Editing a minibinder against Peptidase P60

Target, Peptidase P60: MNKTIMAAIRAHALEESPRECCGFVIQAGRRQRYVPVPNSHENPTDHFRIDGEHWANAEDTGTIIRVIHSHPGDGARPIPSDLDRQQCNQCGVVWGIYAPDCDEYAEITPAVAPLLDRPFILGSDDCWGLIMDWHATQGVTLNDFRVDYPWWESQYPDNLYFDNWEKEGFVECDPEPGCMVIMQVQADKWNHAGIITEGGELLHHLYGHHSCTTPYARGYFKDRTMICVRHKNLPKEIKPWRV

Starting binder: MYKIRLINGPFSMINKIYDAVERLLEAMAKEDGDDSPRRAVGQVNEEGKLQFYIVRKGKLLVYELDEDFNVHLIRS

A model of the two together, with the target as the first chain:
């Protein structure tokens, strides 16, 4: 990050202290600039919030390459909180933190958690979460429509896989590596999905289980497959993803 | 082409939300005679209302999505 942008961030942080400052670093062509925005959080000394209008205005003028906020106050350090990491990952943008008291800057990059051996947490580390993260390893970003309740049960109106697969940019196809297969597992709705691997196994995160690969081509999950689809933006050859 | 960023909101209804917002953006493109990319940013405000921020011809418009997935212009 160049000296002009850092100076603008510092000036904004000092001006707003003891409130957290916030803003964007925007790339337009070959130029980058810091765009300060108001912190609209109700507790601005401890948190920040950027109203959607500022996100919209920023995206209209260029590519948001960083979201910046400050940690004001005596002795403050640019250490990311759990919330900072969560927001960074959800928005998919580098999260920069400036602490004016020590004149230090740190940043975190959106992370993809290891894909295998995840414990199941509905609404977080779940079936769709694994599929989103796998596609991210291939350079494809999917919308996050996770919920933290068993939406496939009859009392809920939701039908998430049935309603979303086509709008997300998936196209029906014959099975091949990188395909998502959508299944009906002990439910009246299409309630489970997984990725066909290079070896023909199913990479998936089944309710109540750790994420894993299982046999697919013959047996339980193949017999319950309702549709096979592949995202239109996936590379023809799947990139390595086992890390 | 339409790109919608949803900062937070009722993700369980994302298809219906995106359908409503894409129809709005499509109508704007038709009225403007302009096929250039359009964007919308969605956020739930402090009152729990889902609002969409759209820059159209350099002007910021704010729409609110109601419980029936109808969009209403609330600020222009």
């Amino acid at each position: 990050m160049n000296k002009t942008i850092m100076a603008a961030i510092r000036a904004h942080a000092l001006e707003e202290s003891p409130r957290e400052c916030c803003g964007f670093v925007i790339q337009a062509g070959r130029r980058q600039r810091y765009v300060p925005v108001p912190n609209s959080h109700e507790n601005p000394t401890d948190h920040f919030r950027i109203d959607g209008e500022h996100w919209a205005n920023a995206e209209d003028t260029g590519t948001i390459i960083r979201v910046i906020h400050s940690h004001p106050g005596d002795g403050a350090r640019p250490i990311p909180s759990d919330l900072d990491r969560q927001q960074c990952n959800q928005c998919g943008v580098v999260w920069g933190i400036y602490a004016p008291d020590c004149d230090e800057y740190a940043e975190i990059t959106p992370a993809v958690a290891p894909l295998l051996d995840r414990p199941f947490i509905l609404g977080s580390d779940d079936c769709w979460g694994l599929i989103m993260d796998w596609h991210a390893t291939q350079g494809v970003t999917l919308n996050d429509f996770r919920v933290d309740y068993p939406w496939w049960e009859s009392q809920y109106p939701d039908n998430l896989y049935f309603d979303n697969w086509e709008k997300e940019g998936f196209v029906e196809c014959d099975p091949e590596p990188g395909c998502m297969v959508i299944m009906q597992v002990q439910a009246d709705k299409w309630n489970h999905a997984g990725i066909i691997t290079e070896g023909g196994e199913l990479l998936h995160h089944l309710y109540g289980h750790h994420s894993c690969t299982t046999p697919y081509a013959r047996g339980y999950f193949k017999d319950r497959t309702m549709i096979c689809v592949r995202h239109k933006n996936l590379p023809k050859e799947i990139k390595p993803w086992r890390v | 082409m339409y790109k919608i960023r949803l900062i937070n909101g009722p993700f369980s209804m994302i298809n219906k939300i995106y359908d409503a917002v894409e129809r709005l953006l499509e109508a704007m493109a038709k009225e403007d005679g302009d096929d250039s990319p359009r964007r919308a940013v969605g956020q739930v405000n402090e009152e729990g209302k889902l609002q969409f921020y759209i820059v159209r011809k350099g002007k910021l418009l704010v729409y609110e999505l109601d419980e029936d997935f109808n969009v209403h212009l609330i600020r222009s």

Every structure and outcome here comes from computation, and no affinity has been measured.

What happens to predicted binding with Y53H is that it goes down. In the template, initially the starting binder, Y53 on strand 3 lies against target G52 and E53. With histidine, the binder cannot be placed reliably. Glycine leaves a helix surface exposed, and the larger tyrosine ring probably covers it better.

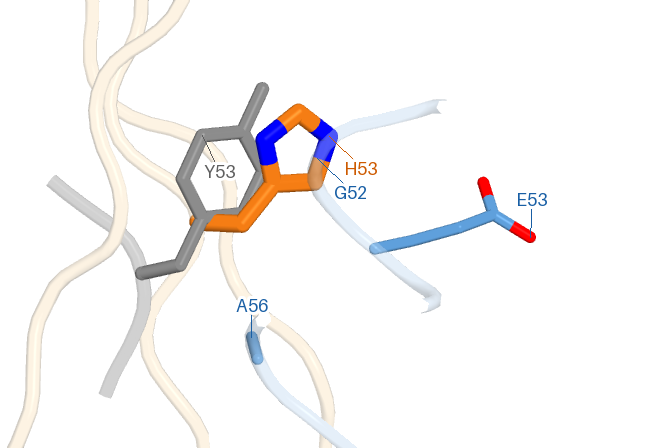
Y53H near target G52, E53 and A56, with the old side chain gray, the new one orange and target residues blue. Here and below, any dashes link polar atoms that lie close in one sampled model; the text goes by what most predictions agree on, which may be fewer bonds.

Introduced into the binder, Q43R gives a predicted affinity that is compromised. Q43, on strand 2, rests against target R49 and D51 and hydrogen-bonds to R49 and the backbone of I50 and G52. The variant has no dependable placement. Arginine may be too long for these bonds, and would bring positive charge close to R49.

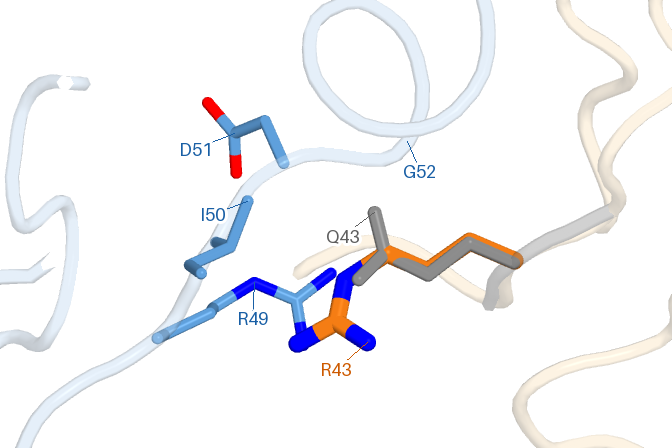
Q43R overlaid on the template's pose, beside target R49, I50, D51 and G52.

The predicted outcome of M13R is a large gain in binding to the target. Neither side chain holds a consistent target contact from this loop position, and nearby binder F11 loses its contacts with target D144 and F145. The contacts do not explain the gain. This variant becomes the template.

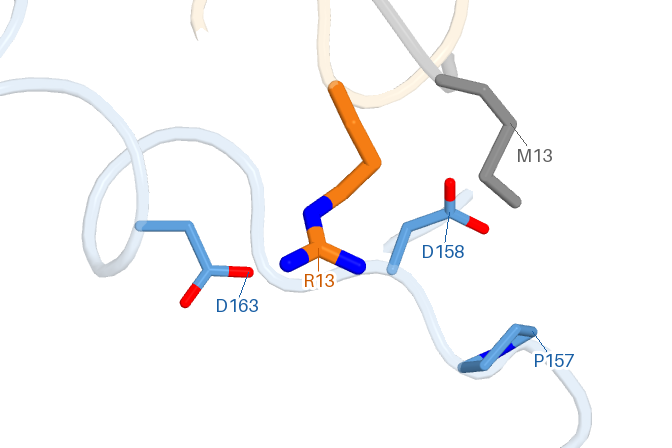
M13R with target P157, D158 and D163.

With V55H, modelled binding goes down. V55, on binder strand 3, touches target A56 and D60. Histidine keeps these contacts and adds a hydrogen bond to target N57. The bond may not repay the cost of fitting a polar ring into a spot suited to an aliphatic side chain.

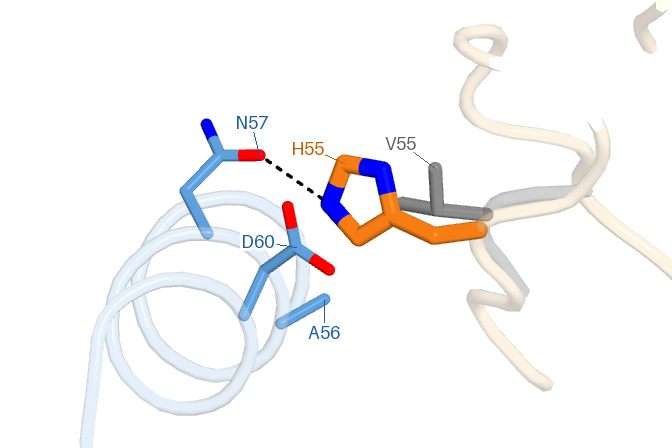
V55H near target A56, N57 and D60, with the old binder overlaid on the new pose.

Q43I gives a predicted affinity that is severely compromised. The template's glutamine bonds to the backbone of target I50 and G52, whereas the variant finds no reliable binding position. Isoleucine has no polar group to offer that backbone. Together with the arginine result, this suggests that both the amide and its reach matter.

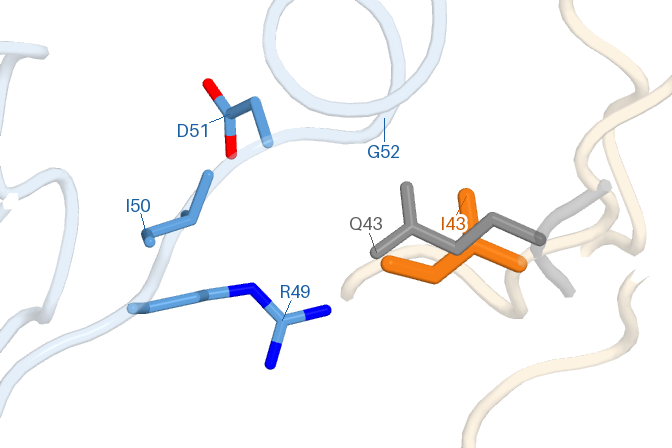
Q43I beside target R49, I50, D51 and G52.

The computed outcome of I7E is a large loss of binding. I7, on strand 1, sits against target W55, while glutamate makes no lasting contact. The binder shifts: its I14 and Y18 reach target V147 and F145 respectively, and its Q43 slips off target R49. A charged carboxylate is probably a poor substitute for hydrocarbon against the tryptophan ring.

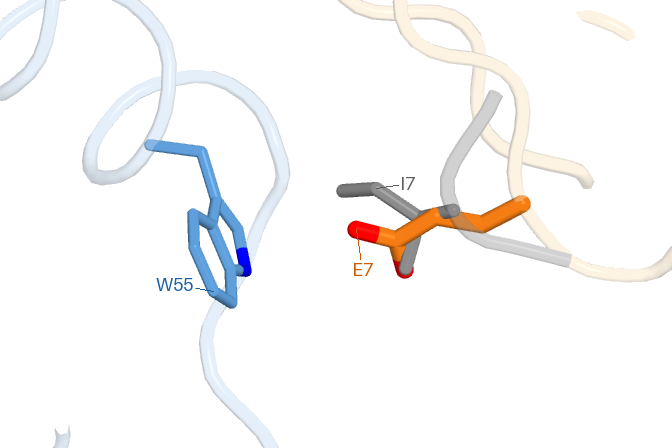
I7E near target W55, with the old binder overlaid on the new pose.

With G9R, predicted binding stays put. The loop glycine only grazes target Q90. Arginine lies against Q90 and target D144, forming a salt bridge with D144 and a hydrogen bond to its backbone. Binder K3, I14 and N15 also pick up contacts. Immobilizing a long, well-hydrated side chain may offset these additions, and the template keeps G9.

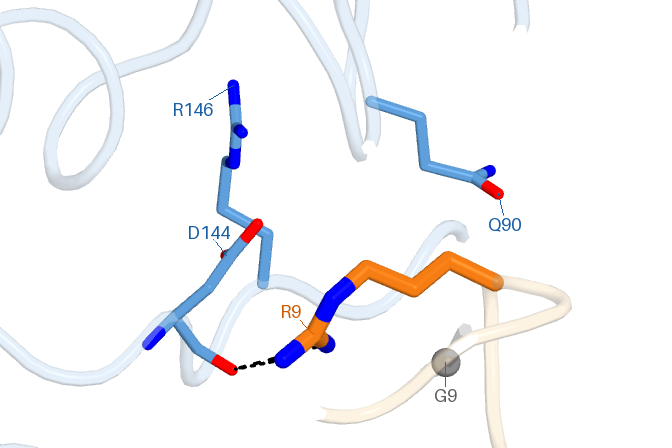
G9R with target Q90, D144 and R146.

Introduced into the binder, P10G gives a modelled affinity that is improved. Neither residue consistently touches the target, so the contacts offer no explanation. Glycine allows backbone angles that proline forbids, which might let this loop settle more comfortably. The edit joins M13R in the template.

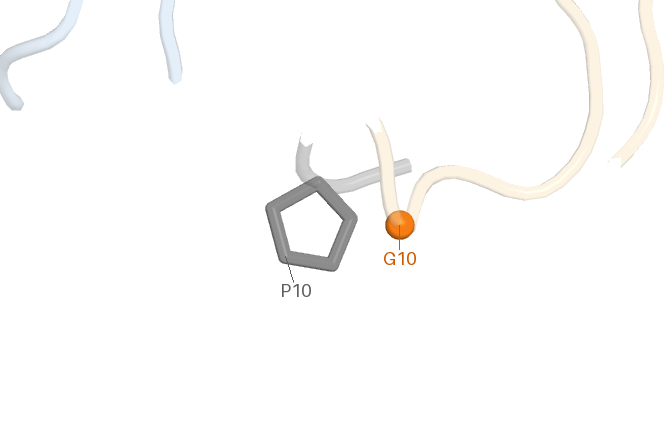
P10G, with the old binder overlaid on the new pose and no target residue close enough to draw.

The predicted outcome of L60D is a large loss of binding. L60, on strand 4, rests against target E53, and with aspartate the complex has no trustworthy arrangement. The edit removes nonpolar surface and puts a negative charge by a glutamate, so repulsion is a likely contributor.

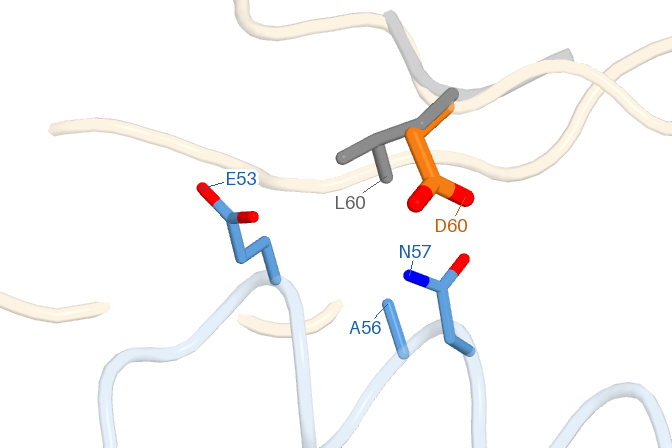
L60D overlaid on the template's pose, near target E53, A56 and N57.

What happens to computed binding with N15D is that it goes up. In the current template, N15, near the start of helix 1, has no stable target contact. D15 lies against target D144 and F145 and forms a backbone-to-backbone hydrogen bond with D144. Elsewhere, the backbones of binder L6 and N8 bond to target Q90 and Q87 respectively, and binder I7 meets target C91. Aspartate often stabilizes the first turn of a helix, so it may help by positioning the backbone. The template now carries P10G/M13R/N15D.

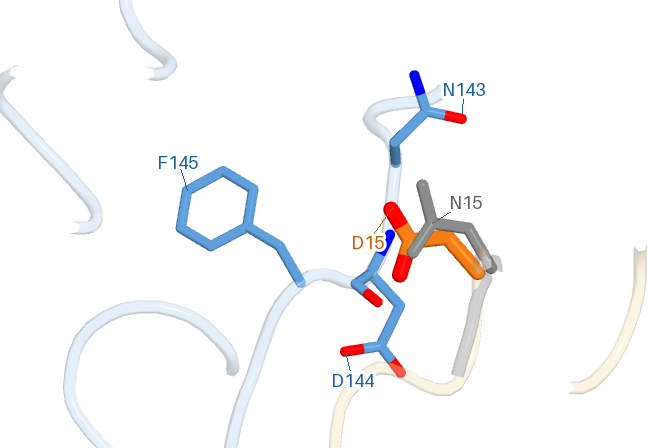
N15D near target N143, D144 and F145, with the old binder overlaid on the new pose.

Introduced into this newer template, Q43R gives a predicted affinity that is badly compromised. Glutamine still touches target R49 and D51 and bonds to the backbone of I50 and G52, and arginine again leaves the binder's placement uncertain. The accumulated edits apparently do not relieve the need for glutamine here.

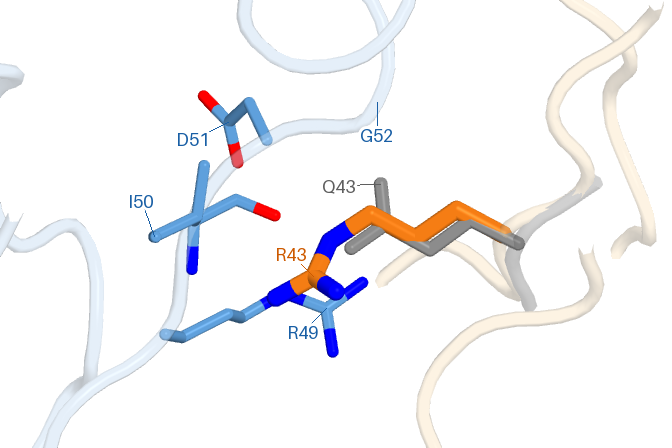
Q43R overlaid on the newer template's pose, beside target R49, I50, D51 and G52.

The modelled outcome of S12T is no real change in binding. Loop residue S12 touches target V147 and hydrogen-bonds to the side chain and backbone of target D148. Threonine touches both residues without those bonds, while binder N8 gains a bond to target Q87 and loses its backbone bond to Q90. The serine's bonds seem replaceable, though S12 stays in the template.

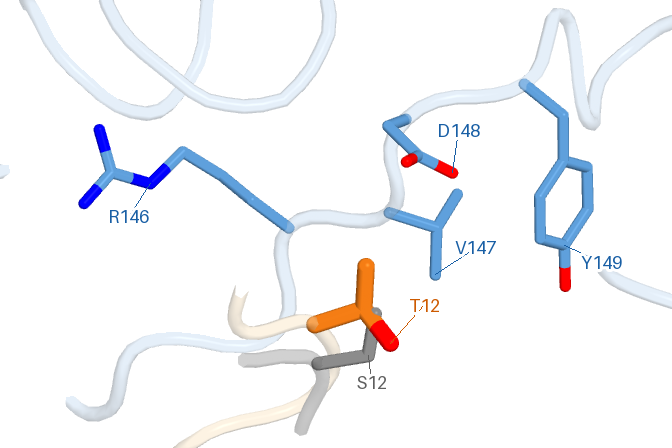
S12T with target R146, V147, D148 and Y149.

With V41I, expected binding stays put. V41, on strand 2, nestles against target W55 and A56, and isoleucine extends the contact to target G52. Both are branched and nonpolar, and the extra carbon seems to fit without adding much. The template retains valine.

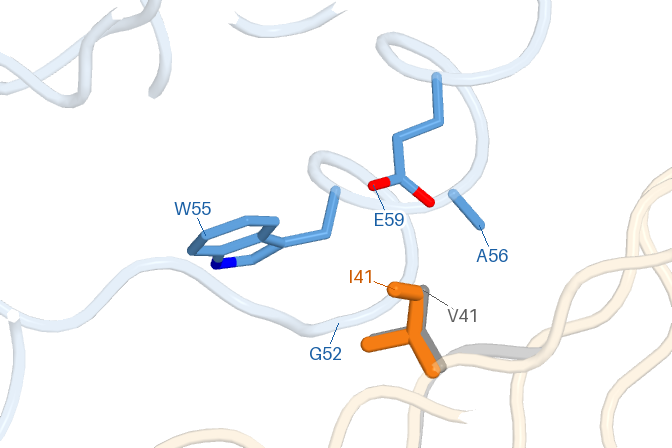
V41I with target G52, W55, A56 and E59.

Y53Q gives a computed affinity that is severely compromised. The tyrosine covers target G52 and E53, and glutamine, like histidine earlier, yields no credible placement. Neither a smaller ring nor a flexible amide substitutes, which points to a need for a broad aromatic face.

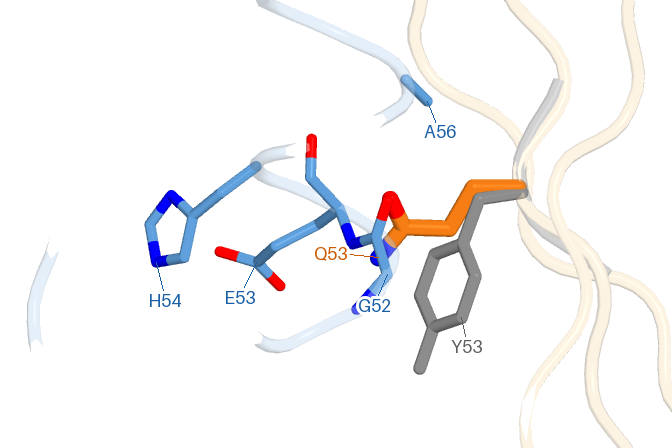
Y53Q overlaid on the template's pose, near target G52, E53, H54 and A56.

The predicted outcome of I14L is no real change in binding. At the start of helix 1, both residues touch target D144 and share the same backbone-to-backbone hydrogen bond with it. That bond does not involve the side chain, which may explain why either isomer serves. I14 is kept.

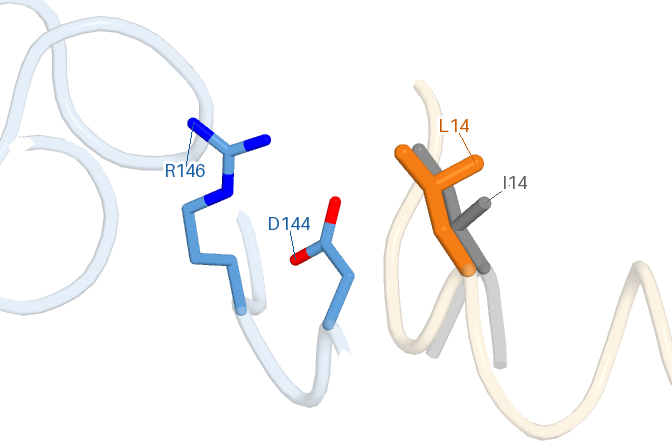
I14L with target D144 and R146.

With R13P, modelled binding goes down. By now binder R13 lies against target F145 and V147, and its backbone bonds to that of target R146. Proline holds no regular contact, and the binder moves. Binder S12 loses target V147 and the D148 backbone, and binder N8 trades its backbone bond to target Q90 for a bond to Q87. Proline lacks a backbone NH and restricts the chain, either of which could disturb this pairing.

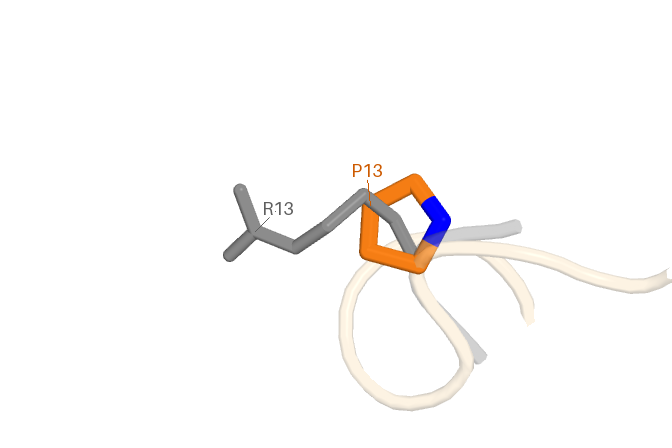
R13P, with the old binder overlaid on the new pose and no target residue close enough to draw.

Introduced into the binder, V55L gives a predicted affinity that is conserved. Leucine keeps valine's contact with target D60 but gives up A56, while binder N8 and the G9 backbone gain bonds to target Q87 and Q90 respectively. Set beside histidine, this fits a preference for aliphatic side chains with some latitude in size. The template keeps V55.

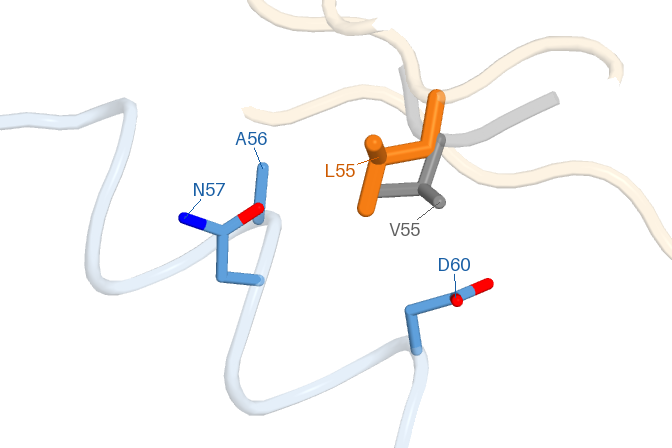
V55L with target A56, N57 and D60.

The computed outcome of D15A is a loss of binding. Alanine still touches target F145 but loses aspartate's contact and backbone bond with target D144. Binder N8 loses its backbone bond to target Q90, and binder S12 lets go of target V147 and the D148 backbone. Alanine and asparagine have the same backbone groups as aspartate, so the carboxylate probably helps hold this segment in position.

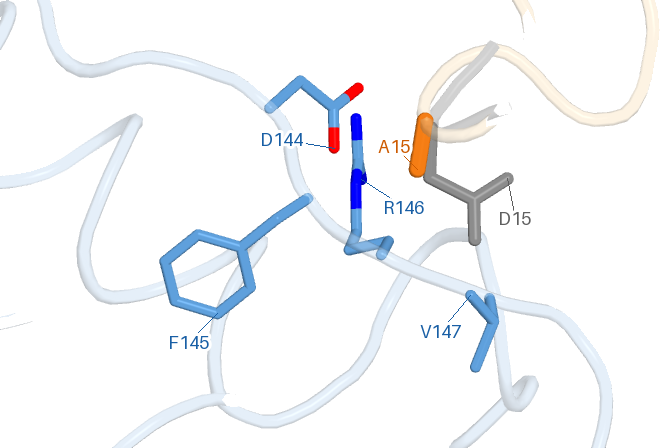
D15A near target D144, F145, R146 and V147, with the old binder overlaid on the new pose.

The best design is P10G/M13R/N15D, predicted to bind far better than the starting binder and modelled with a confident interface.

Final binder: MYKIRLINGGFSRIDKIYDAVERLLEAMAKEDGDDSPRRAVGQVNEEGKLQFYIVRKGKLLVYELDEDFNVHLIRS

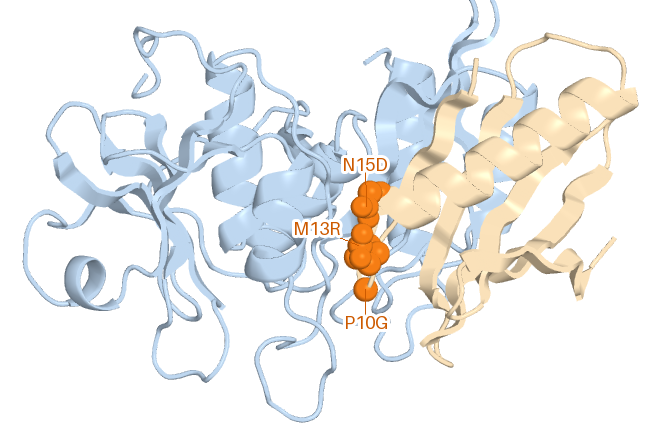
The final complex, with the target pale blue, the binder pale orange and side chains that differ from the start as orange spheres.

Against this target, the predictions favor a binder whose strands cover the region from target R49 to D60. On the binder, that calls for glutamine at 43 to bond to the target backbone, tyrosine at 53 over target G52 and E53, and nonpolar residues at 7 and 60. Valine or isoleucine serves at 41, and valine or leucine at 55. Binder R5 and R75 form salt bridges with target E59 and E53 respectively, though neither was varied.

The predictions also favor a loop and first helical turn that follow target D144 to D148, with backbone hydrogen bonds from binder positions 13 to 15. Glycine at 10, arginine at 13 and aspartate at 15 are preferred, while 9, 12 and 14 tolerate the substitutions tried. They disfavor acidic residues at 7 and 60, arginine or isoleucine at 43, histidine or glutamine at 53, histidine at 55, proline at 13 and alanine at 15. An added hydrogen bond or salt bridge does not by itself raise predicted affinity.